The target was a polymerase beta nucleotidyltransferase domain-containing protein, or possibly one domain of it: MYQTRRTNNQFSKRDEQDLKNFLPLLVKKYRPKKIILFGSRARGDANEKSDVDLVIVANLKVRFFKRIGMILDLYKGKRDLEPLVYTEVEFDKMIKEKRPFIEKVLKEGIILYENRYL

The starting binder was a nanobody: QVQLQESGGGLVQAGGSLRLSCAVSGIAASKLNTYWYRQAPGKQRELVAIITILDFTEYADSAKGRFTISRDNTKNTVYLQMDNLKPEDTAVYYCNAGRLTASYWGQGTQVTVSS

This is the structural model for those sequences.
């Protein structure tokens, strides 16, 4: 429902700018393999109050909840960011096991960044 | 249904410039992350530049400062502006674009830089 001019994106102009400021910082600091938007903003049924739901595939060698805090420390946007951070091994395992959450993410997700070096 | 077609390659002298185009059909280019790759004779294909749907850009070290990737949504086209070309830039250049579960390739355009 939320649209700007001719680009039919799932973000308000402000939320889009917040992500444009955030994603380069995330990429430079933690060098993620993938950043995937999912949830209502990926499906196209979000409103301005909807969370920004991200799956981030990055090889951060700390416990899961510490990863979330590391990502949130970089984020300065107004909308609630909901990051889920998996290592490549964890992400690949969930795909191989066909876990329902990851299958939903793969079906509806929009890739915001993919590291294709190597 | 989704198709990518490169154009703008050719022969150019060292120090010159070219602008490559990747015309997108079947989908709005603004919904695709787009990548430029190149492959020189006898070498593996290498990534040159990225533009994401949120306009994040990234460049290989060999391209930084000389190449600029951009997207024109009114023309549904992604460009690679290549300045200060060197013989080492001689390659077939490919655009690649994708969504999470689908990827599309163009056929390539030859760039030849003479000394």
């Amino acid at each position: 429902m939320y649209q700007t001019r001719r680009t039919n994106n799932q973000f308000s102009k402000r939320d889009e700018q917040d992500l444009k400021n955030f994603l380069p910082l995330l990429v430079k600091k933690y060098r993620p393999k993938k950043i995937i938007l999912f949830g209502s903003r990926a499906r196209g049924d979000a409103n301005e109050k909807s969370d920004v739901d991200l799956v981030i595939v990055a090889n951060l060698k700390v416990r899961f909840f510490k990863r979330i805090g590391m990502i949130l420390d970089l984020y300065k946007g107004k909308r609630d960011l909901e990051p889920l951070v998996y290592t490549e091994v964890e992400f690949d395992k969930m795909i191989k096991e066909k876990r329902p959450f990851i299958e939903k993410v793969l079906k509806e997700g929009i890739i915001l960044y993919e590291n294709r070096y190597l | 249904q989704v198709q990518l077609q490169e154009s703008g390659g050719g022969l150019v002298q060292a120090g010159g410039s070219l602008r490559l185009s990747c015309a997108v059909s079947g989908i709005a280019a603004s919904k695709l992350n787009t990548y430029w790759y190149r492959q020189a004779p006898g070498k593996q294909r290498e990534l040159v530049a990225i533009i994401t749907i949120l306009d994040f850009t990234e460049y290989a070290d060999s391209a930084k400062g000389r190449f600029t990737i951009s997207r024109d949504n009114t023309k549904n086209t992604v460009y690679l502006q290549m300045d200060n070309l060197k013989p080492e830039d001689t390659a077939v250049y490919y655009c690649n674009a994708g969504r999470l579960t689908a990827s599309y390739w163009g056929q390539g355009t030859q760039v030849t830089v003479s000394s």

Let's begin with the site, numbering each chain sequentially rather than by an antibody scheme. The target offered a strand running from I110 to E114, a loop carrying R116 and Y117, and a helical face from E16 to V27. The nanobody's CDR2 lay across that helix and strand, while CDR1 met the strand and loop. CDR3 reached target R116 and a largely nonpolar patch around I36 and L106.

All structures and binding outcomes here were computed, not measured. Each step made substitutions in the best design so far, which I'll call the template, and was judged against it.

## Step 1: E58L

Binder E58, in CDR2, hydrogen-bonded to target Y113. E58L is worth a look, because it was predicted to impair binding. The variant could not be placed reliably on the target. Leucine cannot accept that hydrogen bond, which probably mattered, and the starting design remained the template.

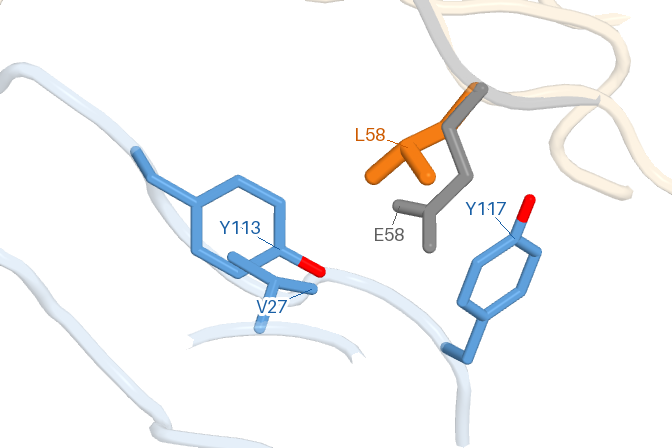
E58L, with the variant laid onto the earlier design's pose, showing the old side chain in gray, the new one in orange and target V27, Y113 and Y117 in blue. Throughout, dashed lines are the polar contacts of just the one model drawn; only those that persist from model to model count as bonds in the text.

## Step 2: S103E

Binder S103, in CDR3, had no steady contact with the target. The predicted effect of S103E was an improvement. The glutamate formed a salt bridge with target R116, apparently supplying the reach and negative charge that serine lacked. This variant became the template.

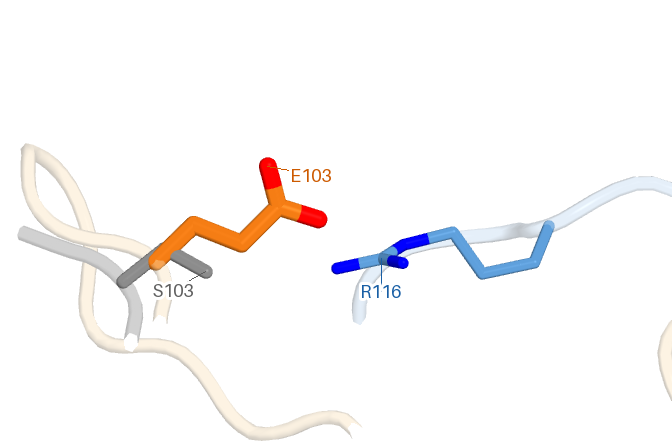
S103E beside target R116.

## Step 3: N33F+G98A

Binder N33, in CDR1, hydrogen-bonded to the backbone of target I111, and G98, in CDR3, just brushed the same residue. The variant's predicted engagement with the target faded sharply, and no dependable pose emerged. Both substitutions added bulk near the strand, so crowding was plausible, but neither could be blamed individually.

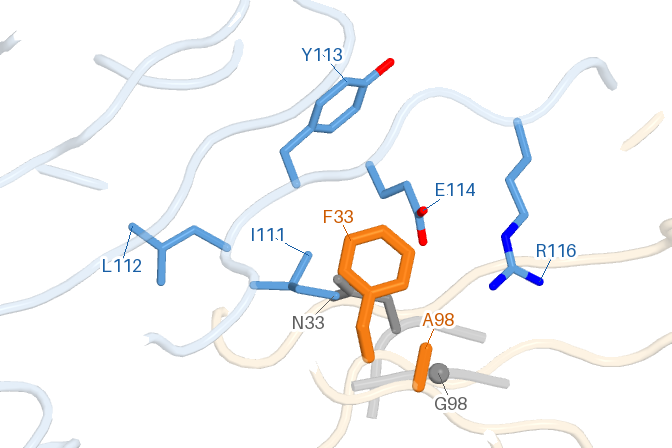
N33F+G98A with the target strand from I111 to E114, and R116.

## Step 4: L100Q+E103D

In CDR3, binder L100 rested against target I36, L106, G109 and I111, while E103 paired with target R116. With L100Q+E103D, the binder was predicted to bind less avidly. D103 kept the salt bridge, but Q100 only grazed target K107 and G109 through I111. Binder Y35 also lost a hydrogen bond to the backbone of target E114. A polar amide probably suited the patch poorly, though the shorter acid may have contributed.

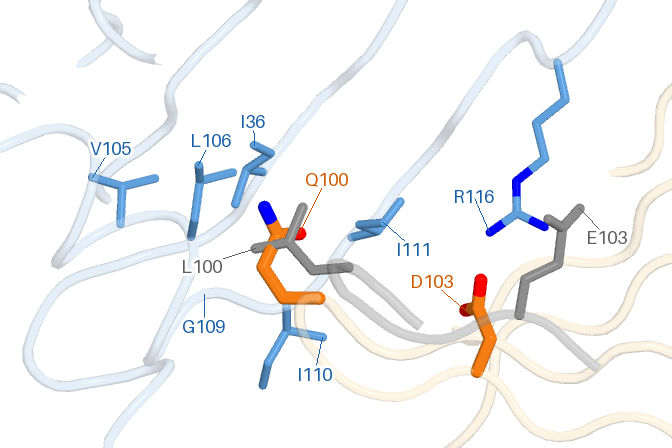
L100Q+E103D with target I36, L106, G109, I111 and R116.

## Step 5: I27V

Binder I27, in CDR1, made no lasting contact with the target. Predicted binding with I27V held about level. Valine made no lasting contact either, so the position seemed to contribute little, and the template kept isoleucine.

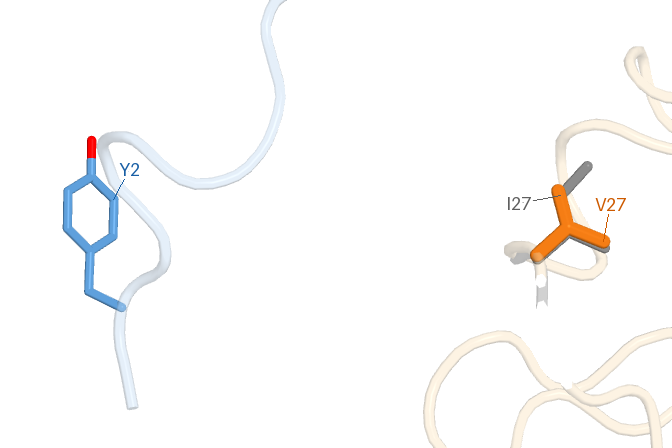
I27V with target Y2.

## Step 6: I53V

Binder I53, in CDR2, leaned on target L112. I53V deserves a look, because it weakened predicted binding. Valine touched target I110 as well as L112, but binder F56 lost target V27, and the hydrogen bonds from binder Y35 to target E114 and binder E58 to target Y113 disappeared. Isoleucine's extra carbon may have helped seat the surrounding residues.

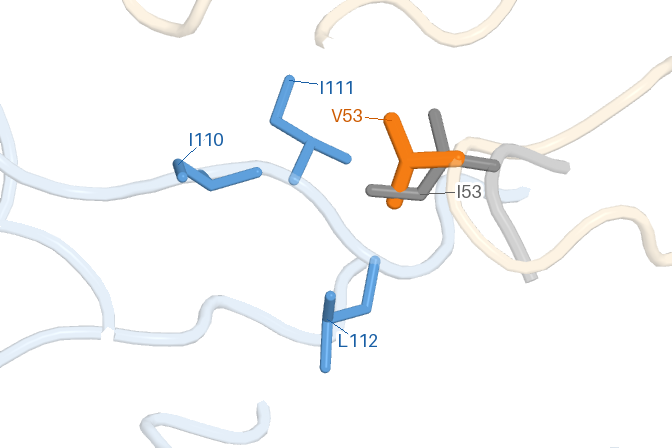
I53V against target I110, I111 and L112.

## Step 7: E58I

In this template, binder E58 formed a salt bridge with target R31, hydrogen-bonded to Y113, and lay against Y113 and L118. The effect of E58I was a reduction in predicted binding. The pose shifted, putting isoleucine against target L23 and Y113. Binder Y37, L47 and I50 gained contacts, while Y35, I53 and L54 lost some. The new packing apparently could not replace the glutamate's polar interactions.

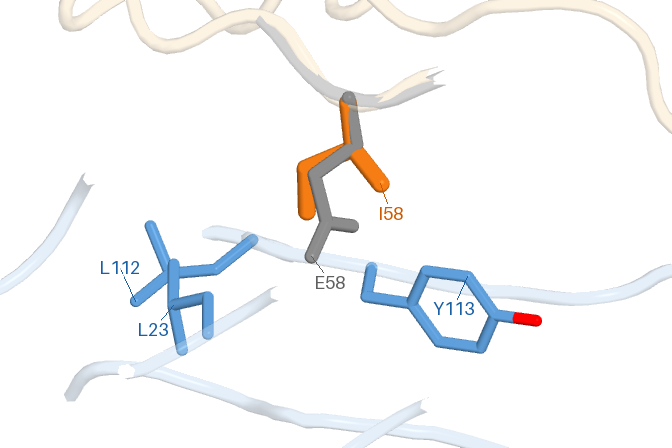
E58I with target L23, L112 and Y113, the old binder laid onto the new pose.

## Step 8: F56Y

Binder F56, in CDR2, sat against target P24, V27 and Y113. The F56Y variant's engagement intensified in the prediction. Tyrosine kept those contacts and added target L23. No new hydrogen bond appeared, so a fuller fit against the helix was the likelier explanation. The template now carried S103E+F56Y.

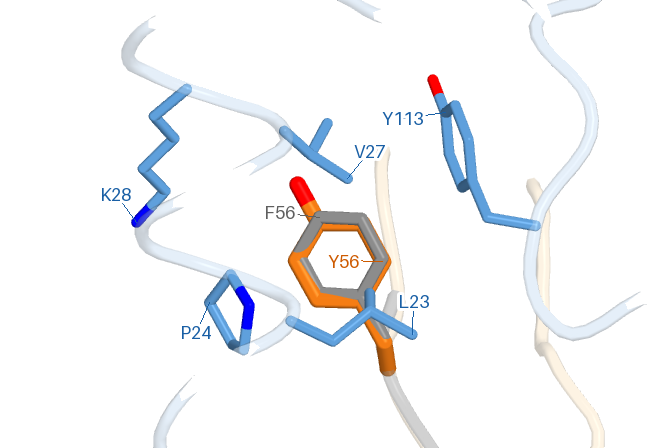
F56Y among target L23, P24, V27, K28 and Y113.

## Step 9: Y56K+L100Y

Binder Y56 covered target L23, P24, V27 and Y113, and binder L100 occupied the patch at target I36, L106, G109 and I111. With Y56K+L100Y, the binder was expected to bind far less avidly, and it found no reliable pose. Putting a charge on one nonpolar surface and a large ring on another may have disturbed both.

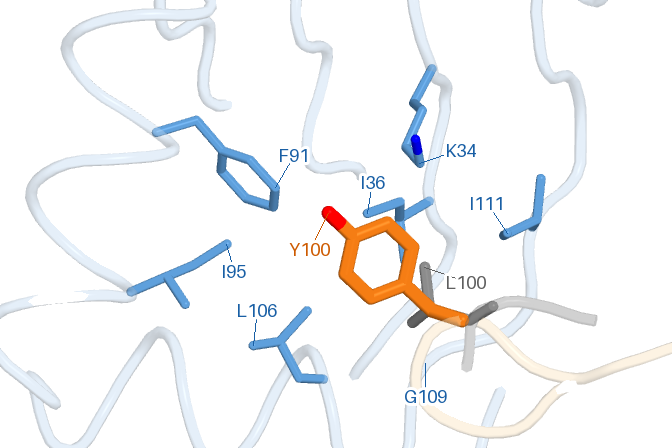
The L100Y substitution of this pair, with target I36, L106, G109 and I111.

## Step 10: E58K

Here binder E58 paired with target R31, hydrogen-bonded to Y113 and touched Y117. Predicted binding with E58K worsened greatly. The pose moved, leaving lysine against target L118, and binder L47 and Y35 lost their holds on target Y117 and E114, respectively. Beyond removing the glutamate's interactions, a positive charge was probably repelled by target R31.

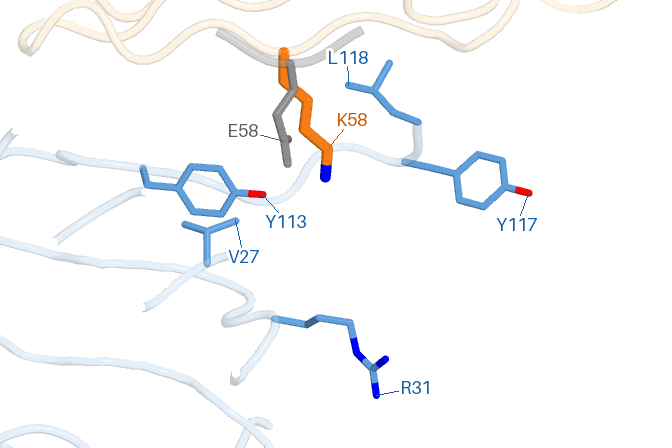
E58K with target R31, Y113, Y117 and L118.

## Step 11: L100F

Binder L100 nestled against target I36, L106, G109 and I111. L100F merits attention, because it severely impaired predicted binding. Phenylalanine kept those partners and added target I110, and binder R99 gained contacts with the strand. But the pose shifted, breaking the salt bridge from binder E103 to target R116, along with the links from binder Y35 and L47 to target E114 and Y117. The ring seemed to fit only at the expense of the other side of the interface.

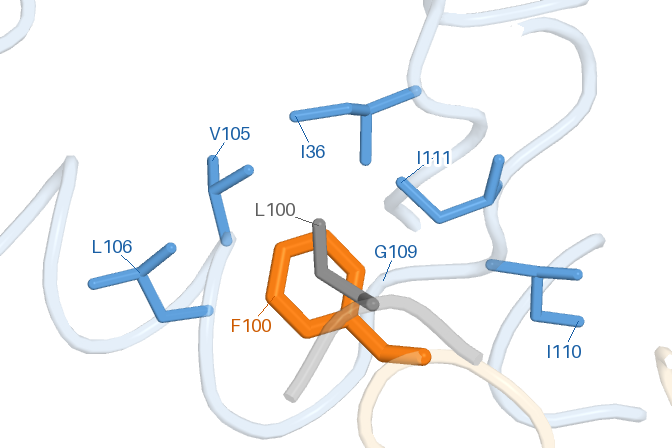
L100F with target I36, L106, G109, I110 and I111.

## Step 12: N33Y

Binder N33 still hydrogen-bonded to the backbone of target I111. The predicted effect of N33Y was a large reduction in binding, with no trustworthy pose. As with the phenylalanine in step 3, an aromatic ring may have been too bulky so close to the strand.

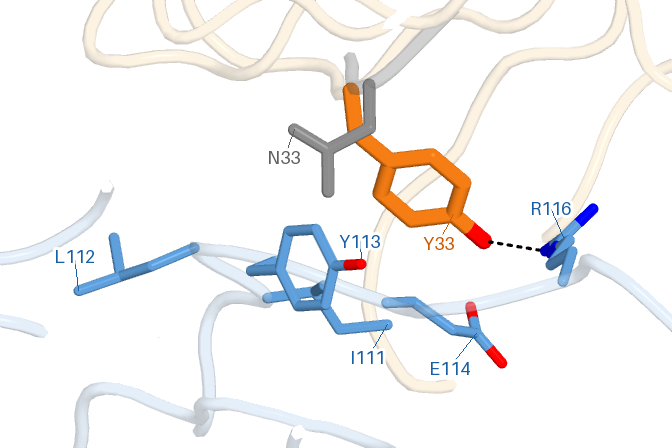
N33Y beside target I111 to E114, and R116.

## Step 13: Y56H+E103D

Binder Y56 lay on target L23, P24, V27 and Y113, and binder E103 paired with target R116. This variant's predicted engagement fell steeply. Histidine lost target L23, while aspartate retained the salt bridge. Binder T52 gained target Y113, and binder L100 lost target I111. These modest changes did not explain so large a drop, and either substitution could have contributed.

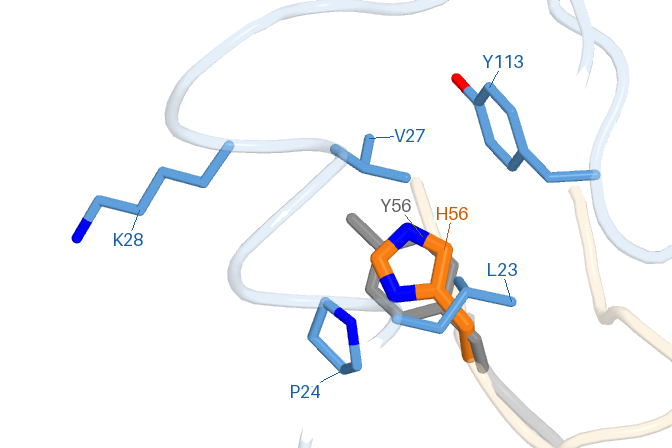
The Y56H substitution of this pair, with target L23, P24, V27 and Y113.

## Step 14: L54F

Binder L54, in CDR2, touched target F11, E16, L19 and L112. With L54F, the model suggested, the binder may well have bound less avidly. Phenylalanine kept all those contacts and added target L23, so lost contacts were not the explanation. Perhaps the rigid ring fitted less comfortably than leucine.

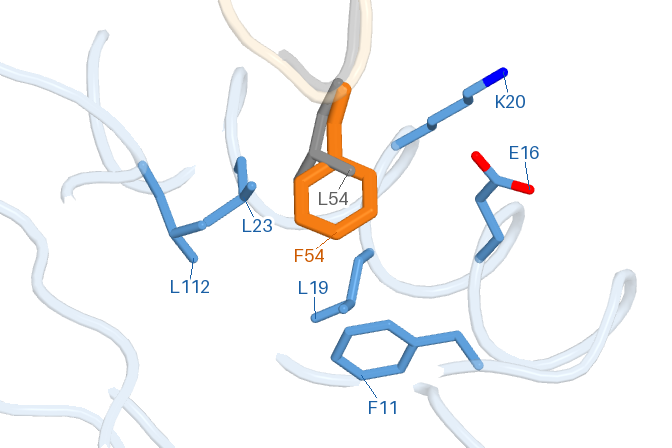
L54F among target F11, E16, L19, L23 and L112.

## Step 15: L100Y

This time L100Y came alone, replacing the binder leucine that met target I36, L106, G109 and I111. Predicted binding worsened. Tyrosine left target I36 and merely skimmed the surface from L106 to I111. As with phenylalanine, the pose shifted, binder R99 engaged the strand, and binder Y35 lost its bond to target E114. Tyrosine cost less than phenylalanine, but the patch seemed to suit neither ring.

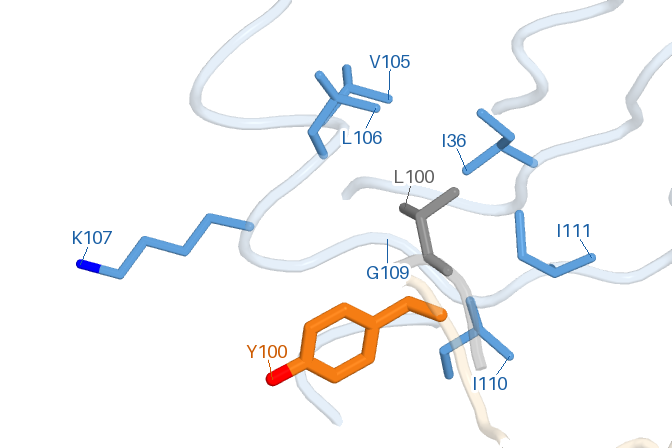
L100Y with target I36, L106, K107, G109, I110 and I111.

## Step 16: N33I+R99T

Binder N33 hydrogen-bonded to the backbone of target I111, which binder R99, in CDR3, touched only lightly. N33I+R99T is worth a look, because it improved predicted binding. Isoleucine gave up the hydrogen bond and settled against target I111 and Y113, while threonine kept the light touch. Binder T52 gained target Y113, and binder L54 lost target L112. Compact nonpolar packing plausibly repaid the lost bond, although removing the arginine may also have helped. Both substitutions entered the template.

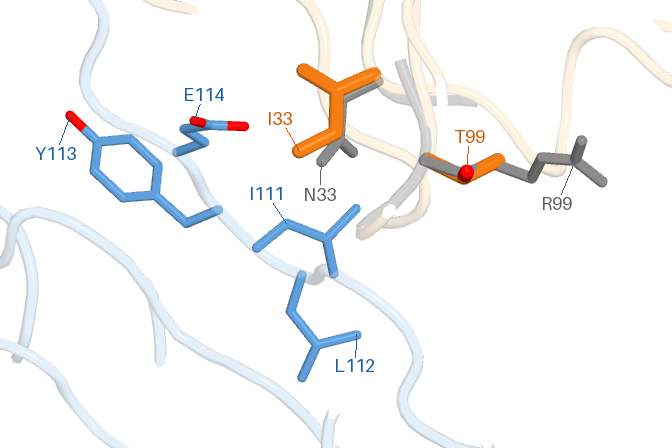
N33I+R99T with target I111, L112, Y113 and E114.

## Step 17: L54F+L100Y

Binder L54 now lay against target E16, L19 and K20, and binder L100 still met target I36, L106, G109 and I111. The predicted effect of L54F+L100Y was a large reduction, and the binder could not be positioned with confidence. Each substitution had been unfavorable alone in the previous template, so their costs probably compounded.

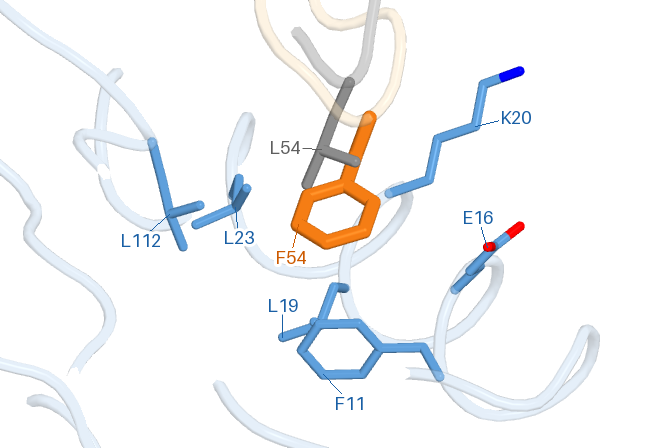
The L54F substitution of this pair, with target F11, E16, L19, K20, L23 and L112.

## What this target wanted

The best design was the one from step 16, carrying N33I+F56Y+R99T+S103E: QVQLQESGGGLVQAGGSLRLSCAVSGIAASKLITYWYRQAPGKQRELVAIITILDYTEYADSAKGRFTISRDNTKNTVYLQMDNLKPEDTAVYYCNAGTLTAEYWGQGTQVTVSS

Its modelled interface was confident, and it was predicted to bind far better than the starting nanobody.

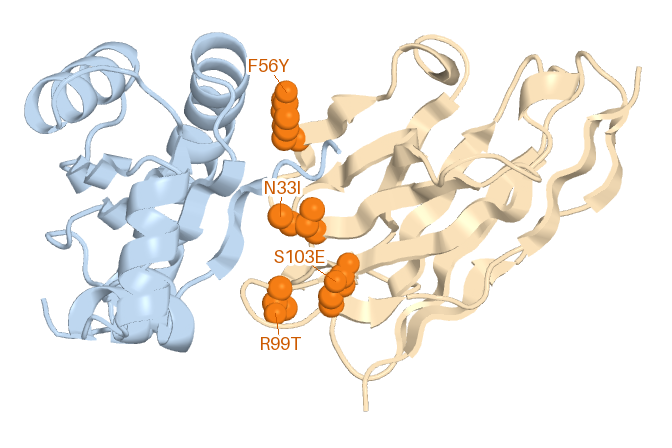
The whole final complex, with the target in pale blue, the binder in pale orange and the side chains that differ from the start as orange spheres.

So what should you take away? The predictions favored acidic side chains facing the target's arginines: binder E58 at target R31 and Y113, and binder E103 at target R116. Binder Y35 and N96 also hydrogen-bonded to that R116, while binder D55 paired with target K20. Aspartate at binder position 103 appeared only in unfavorable pairs, so its own effect stayed unresolved.

On the nonpolar surfaces, they favored a particular shape at each position. Binder Y56 suited target P24, V27 and Y113, but elsewhere aliphatic side chains did best: binder I53 on target L112, binder L54 on the helix, and binder L100 at target I36 and L106. Binder I33, tested only together with T99, fitted against target I111 and Y113.

The predictions argued against aromatic rings at binder positions 33, 54 and 100, a nonpolar or positive residue at 58, and shortening 53 to valine. Extra contacts at a substituted residue often came with weaker predicted binding, especially when the pose shifted and polar bonds broke elsewhere.